Designing a minibinder against bacterial dihydrofolate reductase

The starting design is a 64-residue minibinder that lays its second helix against bacterial dihydrofolate reductase.

Target sequence: MDAIVAVYSDWGIGAGGTQPVVLKADRAQFKRVTDGKTVIVGRRTLADFPNGKPLKGRRNIVVTRQNILIDGADIAHSVAEAAELCKDEATVVIGGASVYRDFFPLIDRVFVTKIDLRPESDSFFPNLDELCDWQLVDNGEELHEGDTAYRFTVYERK

Starting design: MNYTDEEYEERFDAAIEYLVEQGIMTGRQRGNWYIFSASDPPEEAVYELMEEYPNADYSKFFDV

In silico complex, binder last:
């Protein structure tokens, strides 16, 4: 199972449910990694999608404890249920913080956009550089969008 | 409207920055619109934007 995440220099992913700076280059990366695949997303993150709708061109599995239906999405009430629903599918976890945490034991490859900023964050992705069972397999060159330095990286579980 | 995909994307981005500047769109919504709308064809993303913020003035960015 894959994940995709944009992190700041401290592996922060946002504060108060907000990400104040989004790179336009990250838009192309997100589309490239997720297009035509299954995505796993938390209910609160789905509610923040444009028009509150599931992503087109992908199977959306929404993780929630609520007994609800969402038009255009499949519902999973647990990690185990989501894993069964997407069995044998190319699957990408796209957030938020609680979904990254709960699915982390199943994730074996992470597409990480590293943004060279350090705003205050209240949510974090695990620092893969500090985990001995993870390795950096693609360390993209340093790029710039305006004054903001960033790079595309890939980590894999050993 | 009869733009190329590249022209739609450029005008979409300009419209997003304008909506944030006007206080119509939040910084959080800005980020979400940039990342998740890229899953759609650029022309469709423009129509979705106008549907969500129907009272904004788009005349600087699109032929409406």
């Amino acid at each position: 199972m894959d994940a995709i995440v944009a992190v700041y220099s401290d592996w922060g992913i946002g504060a108060g449910g907000t990400q104040p700076v989004v790179l336009k280059a990250d838009r192309a990366q997100f589309k490239r990694v997720t297009d035509g695949k299954t995505v796993i997303v938390g209910r609160r993150t789905l509610a923040d999608f444009p028009n509150g709708k599931p992503l087109k061109g992908r199977r959306n599995i929404v993780v929630t404890r609520q007994n609800i239906l969402i038009d255009g999405a499949d519902i999973a009430h647990s990690v185990a249920e989501a894993a069964e629903l997407c069995k044998d599918e190319a699957t990408v976890v796209i957030g938020g913080a609680s979904v990254y945490r709960d699915f982390f034991p199943l994730i074996d490859r992470v597409f990480v956009t590293k943004i060279d900023l350090r705003p205050e964050s209240d949510s974090f992705f695990p620092n893969l550089d500090e985990l001995c069972d993870w390795q950096l397999v693609d360390n993209g060159e340093e790029l710039h969008e305006g004054d903001t330095a960033y790079r595309f990286t890939v980590y894999e579980r050993k | 409207m009869n733009y190329t995909d590249e022209e739609y994307e450029e005008r979409f981005d300009a419209a997003i920055e304008y909506l944030v500047e006007q206080g119509i769109m939040t910084g959080r919504q800005r980020g979400n619109w940039y990342i998740f709308s890229a899953s759609d064809p650029p022309e469709e993303a423009v129509y979705e934007l106008m549907e969500e913020y129907p009272n904004a003035d788009y005349s600087k960015f699109f032929d409406v």

At the center, binder I35 and F36 meet a largely hydrophobic surface that includes target F30, F49, P50 and L55. Salt bridges surround them, linking binder R28 to target D48, binder D13 to target K24 and R27, and binder E44 and E48 to target K56. Every structure here is modeled, and every binding outcome is a prediction from that model, not a measurement.

What do I35Y and S39A do to the starting design?

Result: Predicted affinity stays about level. Binder Y35 hydrogen bonds to target D26 but gives up the isoleucine's packing against V22, R27 and F30. Binder A39 trades a hydrogen bond with target R58 for contact with L55. Gains and losses may cancel, and the starting design remains the current lead.

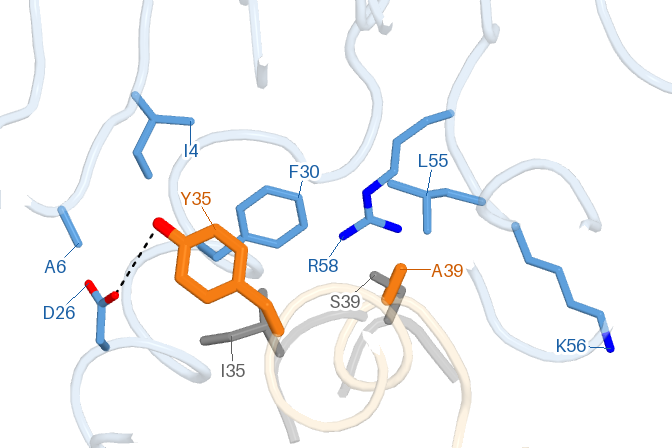
I35Y and S39A, with old side chains in gray and new ones in orange, near target D26, F30, L55 and R58 in blue. The close-ups each come from a single predicted structure, whose polar contacts are dashed; the text goes by what most predictions agree on, which may be fewer bonds.

How does S39D fare on its own?

Result: There is no real change in predicted affinity, and the mutation is set aside. The serine's hydrogen bond to target R58 becomes a salt bridge, whose benefit may be offset by the cost of stripping water from the charges.

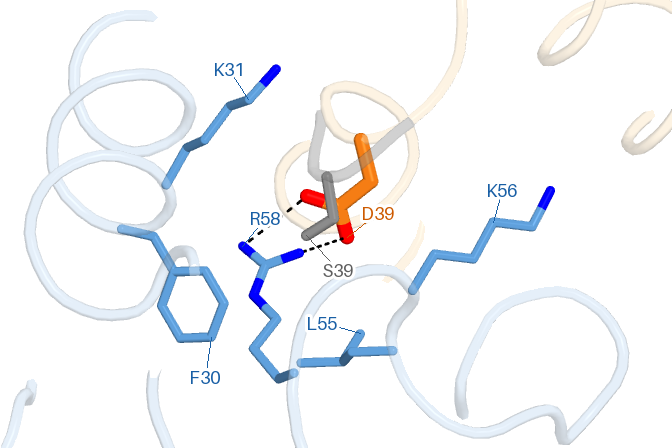
S39D beside target L55, K56 and R58.

What happens with N32G in helix 2 and D40I in the following loop?

Result: Predicted affinity rises sharply, making this design the current lead. Binder G32 gives up a hydrogen bond to the target D48 backbone and only grazes the surface, while I40 lies against target K56 as the aspartate did. Binder I35 now reaches target F49 and L55. Glycine may let the helix settle closer, though neither mutation is tested alone.

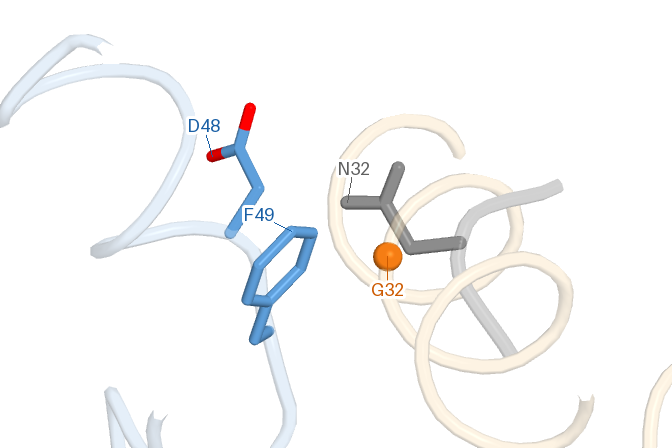
N32G next to target D48 and F49.

What follows from G27K, R28S, G32T and S37H, all in helix 2?

Result: Predicted affinity falls steeply, and the design cannot be placed reliably on the target. Serine cannot keep binder R28's salt bridge to target D48, and threonine may crowd the space at binder position 32, but both explanations are inferences.

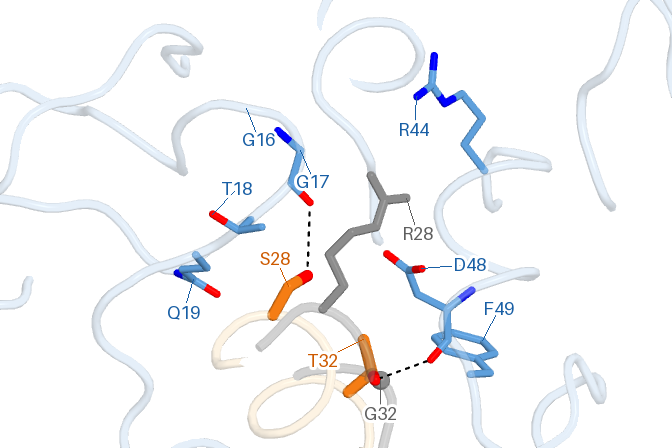
R28S and G32T with target G17, T18, D48 and F49.

Does E44S, in helix 3, make a difference?

Result: Predicted affinity holds steady, so the current lead keeps E44. Serine loses the salt bridge to target K56, which suggests that this pairing contributes little here.

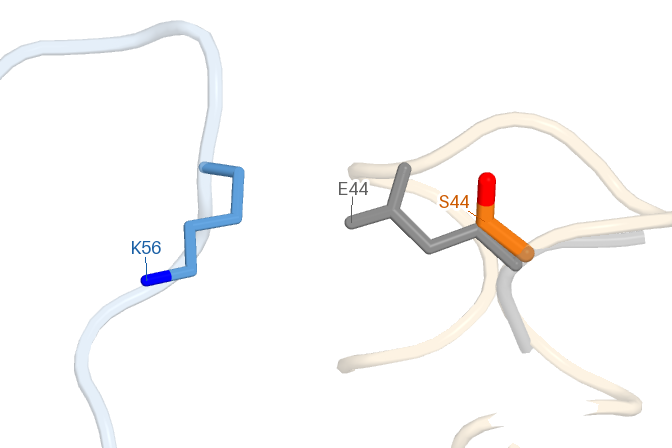
E44S near target K56.

How does the design respond to R28D, I35A, A38G and S39P?

Result: A large fall in predicted affinity follows, with no dependable binding arrangement. Binder D28 would face the like-charged target D48, and alanine removes most of the side chain that met target F30, F49 and L55. Glycine and proline may also destabilize the end of helix 2.

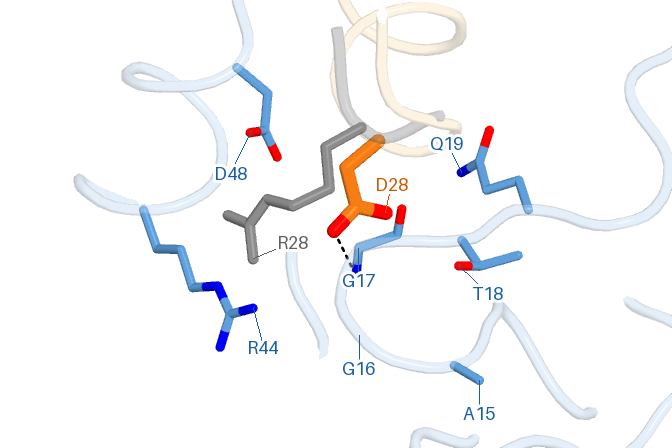
R28D among target G17, T18, R44 and D48.

What is the effect of G27K, R28N, G32N and I40S?

Result: Predicted affinity falls. Binder N28 offers target D48 a hydrogen bond in place of a salt bridge, S40 hardly reaches target K56, and K27 finds no stable partner. With asparagine back at position 32, binder I35 withdraws from target F49 and L55, consistent with glycine allowing a closer fit.

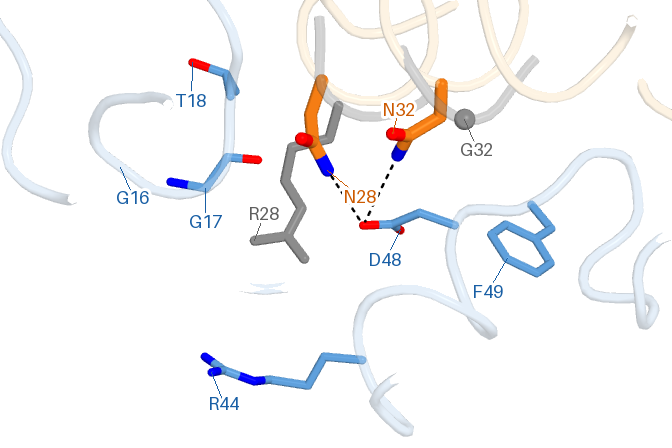
R28N and G32N near target T18, D48 and F49.

What does removing a hydroxyl group through Y34F do?

Result: Predicted affinity rises, and Y34F joins the current lead. The ring keeps its contacts with target V22 and R27 and adds L23. Phenylalanine probably suits this partly hydrophobic patch because it has no polar group to bury.

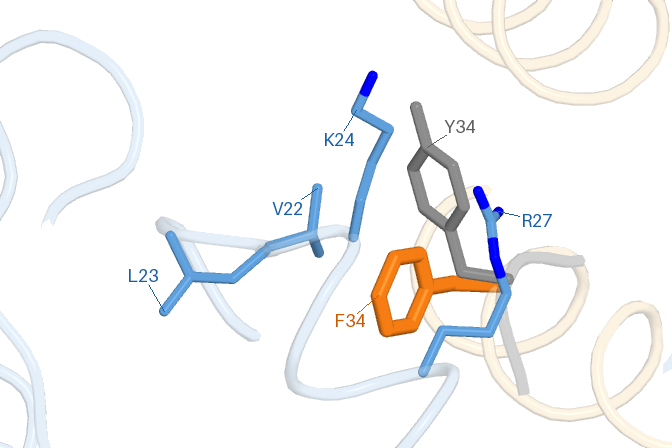
Y34F against target V22, L23, K24 and R27.

How does A38Q, near the end of helix 2, compare?

Result: This mutation makes predicted affinity fall. Glutamine touches target R27 and F30 just as alanine does, but binder F34 loses target L23. The longer side chain may nudge the helix out of position.

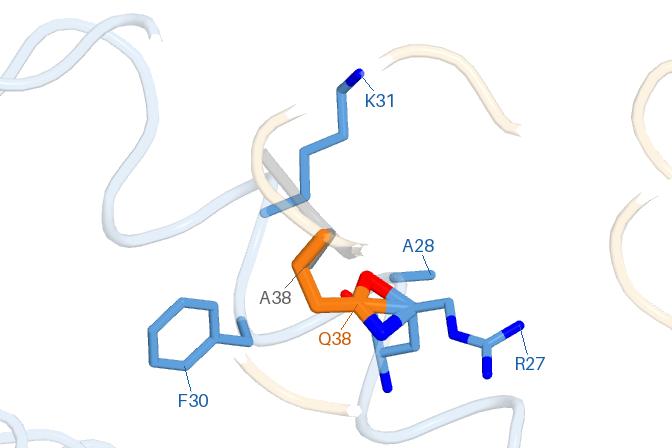
A38Q beside target R27, F30 and K31.

What do I35Y and S39A do in the current lead?

Result: Predicted affinity is essentially unchanged, and the pair is not adopted. Binder Y35 gains a hydrogen bond to target D26 but loses the isoleucine's contacts with F49 and L55. Binder A39 stays against target L55 and K56 without the serine's bond to the K56 backbone. The exchange again seems even.

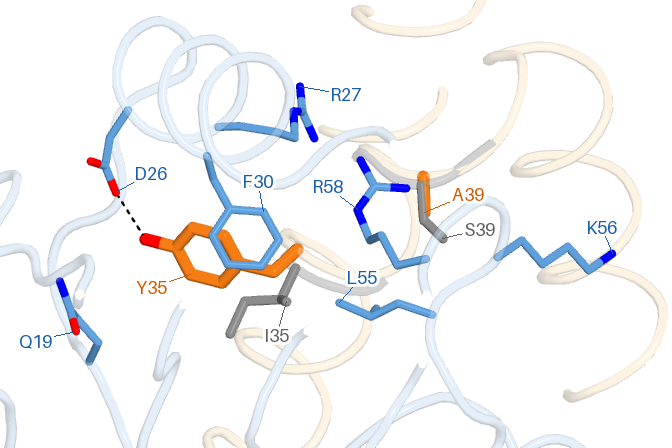
I35Y and S39A with target D26, F30, L55 and K56.

What if I35Y and S39A come with G27L and F36Y?

Result: Predicted affinity rises, and all four mutations enter the current lead. Binder L27 rests on target T18, which glycine only brushed. Binder Y36 keeps the old ring's contacts, adds target F49 and hydrogen bonds to K53, while Y35 bonds to target D26. Since I35Y and S39A alone are neutral, the gain likely depends on G27L, F36Y or both, possibly in concert with that pair.

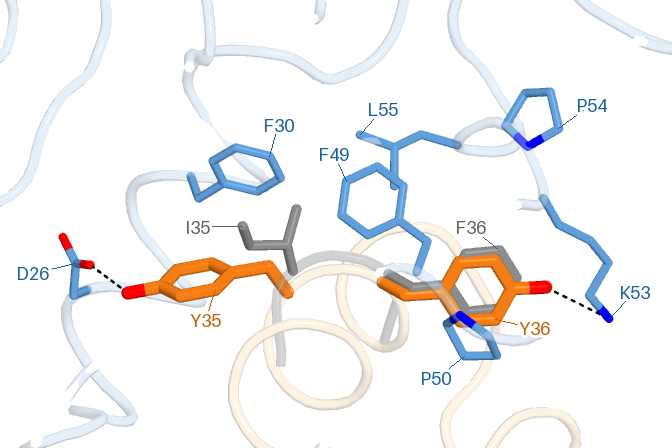
F36Y and I35Y among target D26, F30, F49, P50 and K53.

What comes of restoring two starting residues with G32N and Y36F?

Result: Predicted affinity falls a long way. Binder N32 regains its hydrogen bond to the target D48 backbone, but F36 retains only target P50, losing F49, K53 and L55. The missing hydroxyl, the added bulk at position 32 or both may unseat the ring.

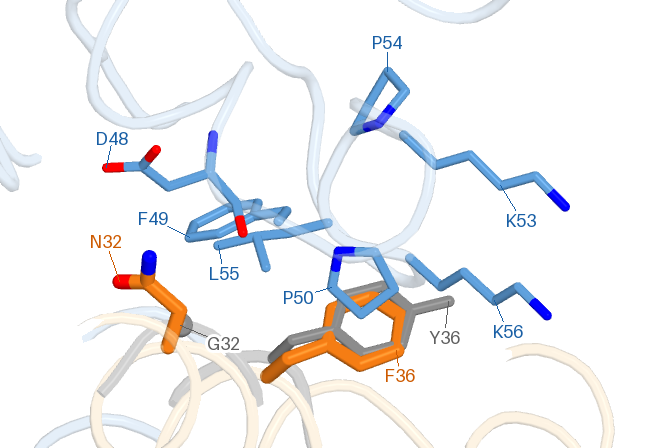
Y36F and G32N near target D48, F49, P50 and K53.

How do R30H, W33V, S37M and A39W fare together?

Result: The fall in predicted affinity is large. Binder H30 lacks the arginine's hydrogen bonds to the backbone of target Q19 and P20, and M37 lacks the serine's bond to target R27. Binder V33 still meets target P50. The bulky W39 reaches further, to target F30, T34, V39 and R58, but binder Y36 loses its bond to target K53. Broader contact apparently does not repay these losses.

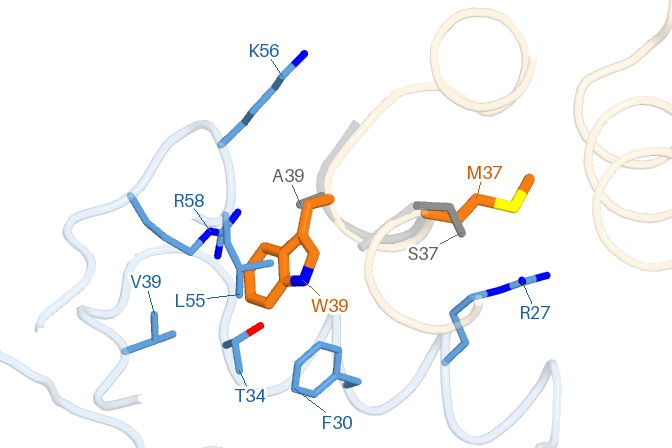
A39W and S37M with target R27, F30, T34, V39 and R58.

Where do R28T, G32M, Y36I and S37Q take the design?

Result: Predicted affinity falls far below that of the current lead, and no trustworthy model of the complex emerges. Plausible causes include losing the salt bridge to target D48, filling the space left by glycine, and removing the aromatic ring from target F49 and P50.

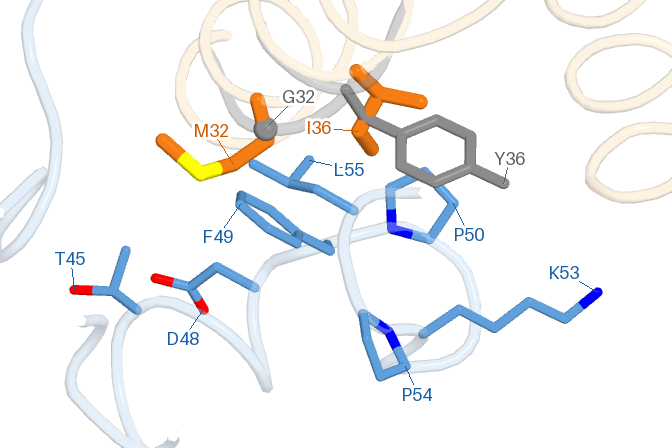
Y36I and G32M beside target D48, F49, P50 and L55.

What happens when A39G and E44D shorten two side chains?

Result: Predicted affinity falls. Binder G39 loses the alanine's packing against target L55 and K56, D44 no longer pairs with target K56, and binder S37 loses its bond to target R27. Because E44S also breaks that salt bridge with little effect in an earlier design, glycine is the likelier cause.

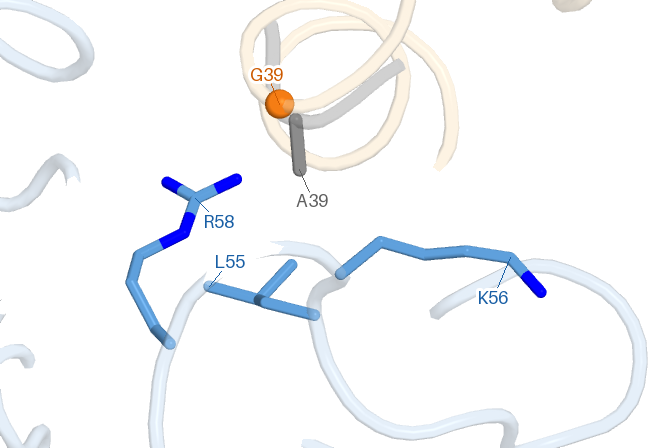
A39G near target L55, K56 and R58.

What do R28S, R30F, G32T and Y35A do?

Result: They bring a steep fall in predicted affinity and leave the binder's position uncertain. The design removes the side chains that bond to target D48, Q19, P20 and D26, so it probably loses several anchors at once.

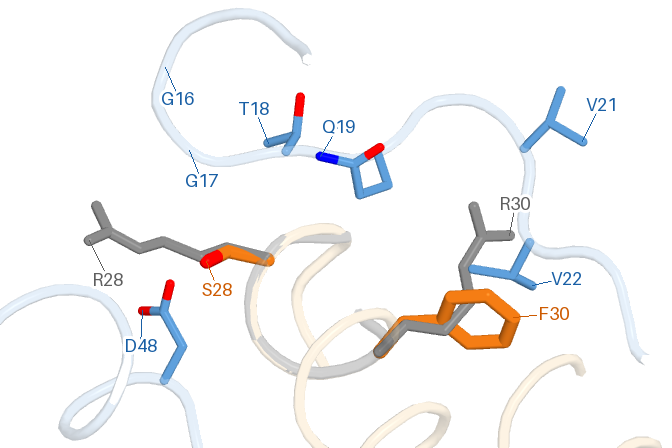
R28S and R30F, laid onto the earlier design's pose, near target G17, Q19, V22 and D48.

How does a design with S37D, A38Y, I40E and E44D compare?

Result: Predicted affinity falls heavily. Binder D37 swaps a hydrogen bond with target R27 for a salt bridge with R58, but sits near the like-charged target D35. Binder Y38 loses the alanine's snug contact with target R27 and K31, and neither E40 nor D44 holds target K56. Repulsion and poorer packing may both contribute.

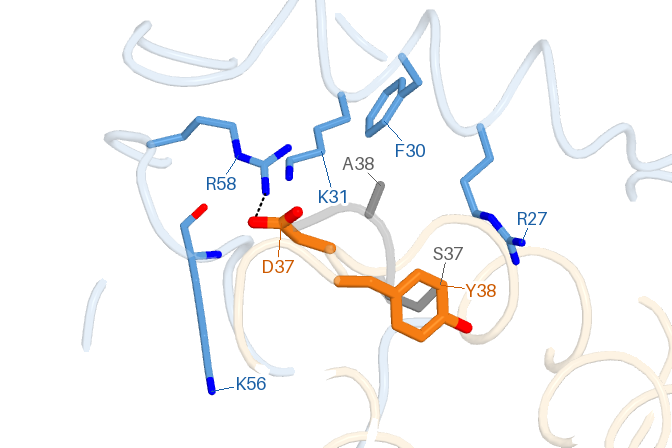
S37D and A38Y with target R27, K31 and R58.

What is the outcome of L27Q, W33A, F34Y and Y35N?

Result: Predicted affinity falls sharply, with no convincing placement on the target. Side chains that lay against target T18, P50, V22 and F30 become smaller or more polar, which probably erodes hydrophobic packing. F34Y also reverses a mutation that was favorable alone.

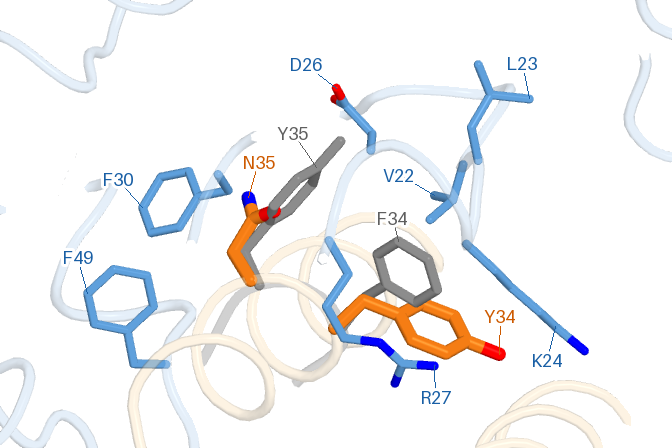
F34Y and Y35N among target V22, L23, D26 and F30.

The best design overall carries G27L, N32G, Y34F, I35Y, F36Y, S39A and D40I. Its interface is modeled with confidence, and its predicted affinity is far above that of the start.

Final design: MNYTDEEYEERFDAAIEYLVEQGIMTLRQRGGWFYYSAAIPPEEAVYELMEEYPNADYSKFFDV

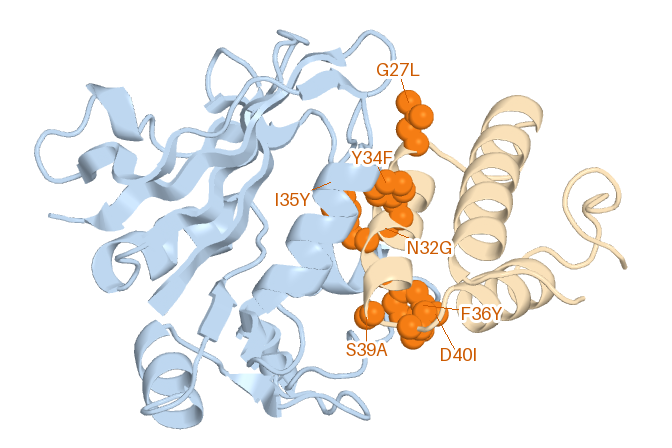
The whole final complex, with the target in pale blue, the binder in pale orange and side chains that differ from the start as orange spheres.

The predictions favor a binder whose second helix carries the interface through an aromatic center: F34 against target V22 and L23, Y35 against target F30 and bonded to D26, and Y36 against target F49, P50 and L55 and bonded to K53. Of these, only F34 shows a benefit in isolation, and isoleucine also serves at position 35. Small side chains are favored nearby, with glycine at binder position 32, alanine at 38, and alanine or serine at 39.

At the edges, the favored design has hydrophobic L27 and I40 against target T18 and K56, R28 paired with target D48, and R30 and S37 donating or accepting hydrogen bonds, while the salt bridge from binder E44 appears dispensable. The predictions discourage enlarging binder position 32 or 38, replacing R28, stripping away the aromatic rings, and putting glycine, proline or tryptophan at 39, although most of these cautions come from mutations made in combination.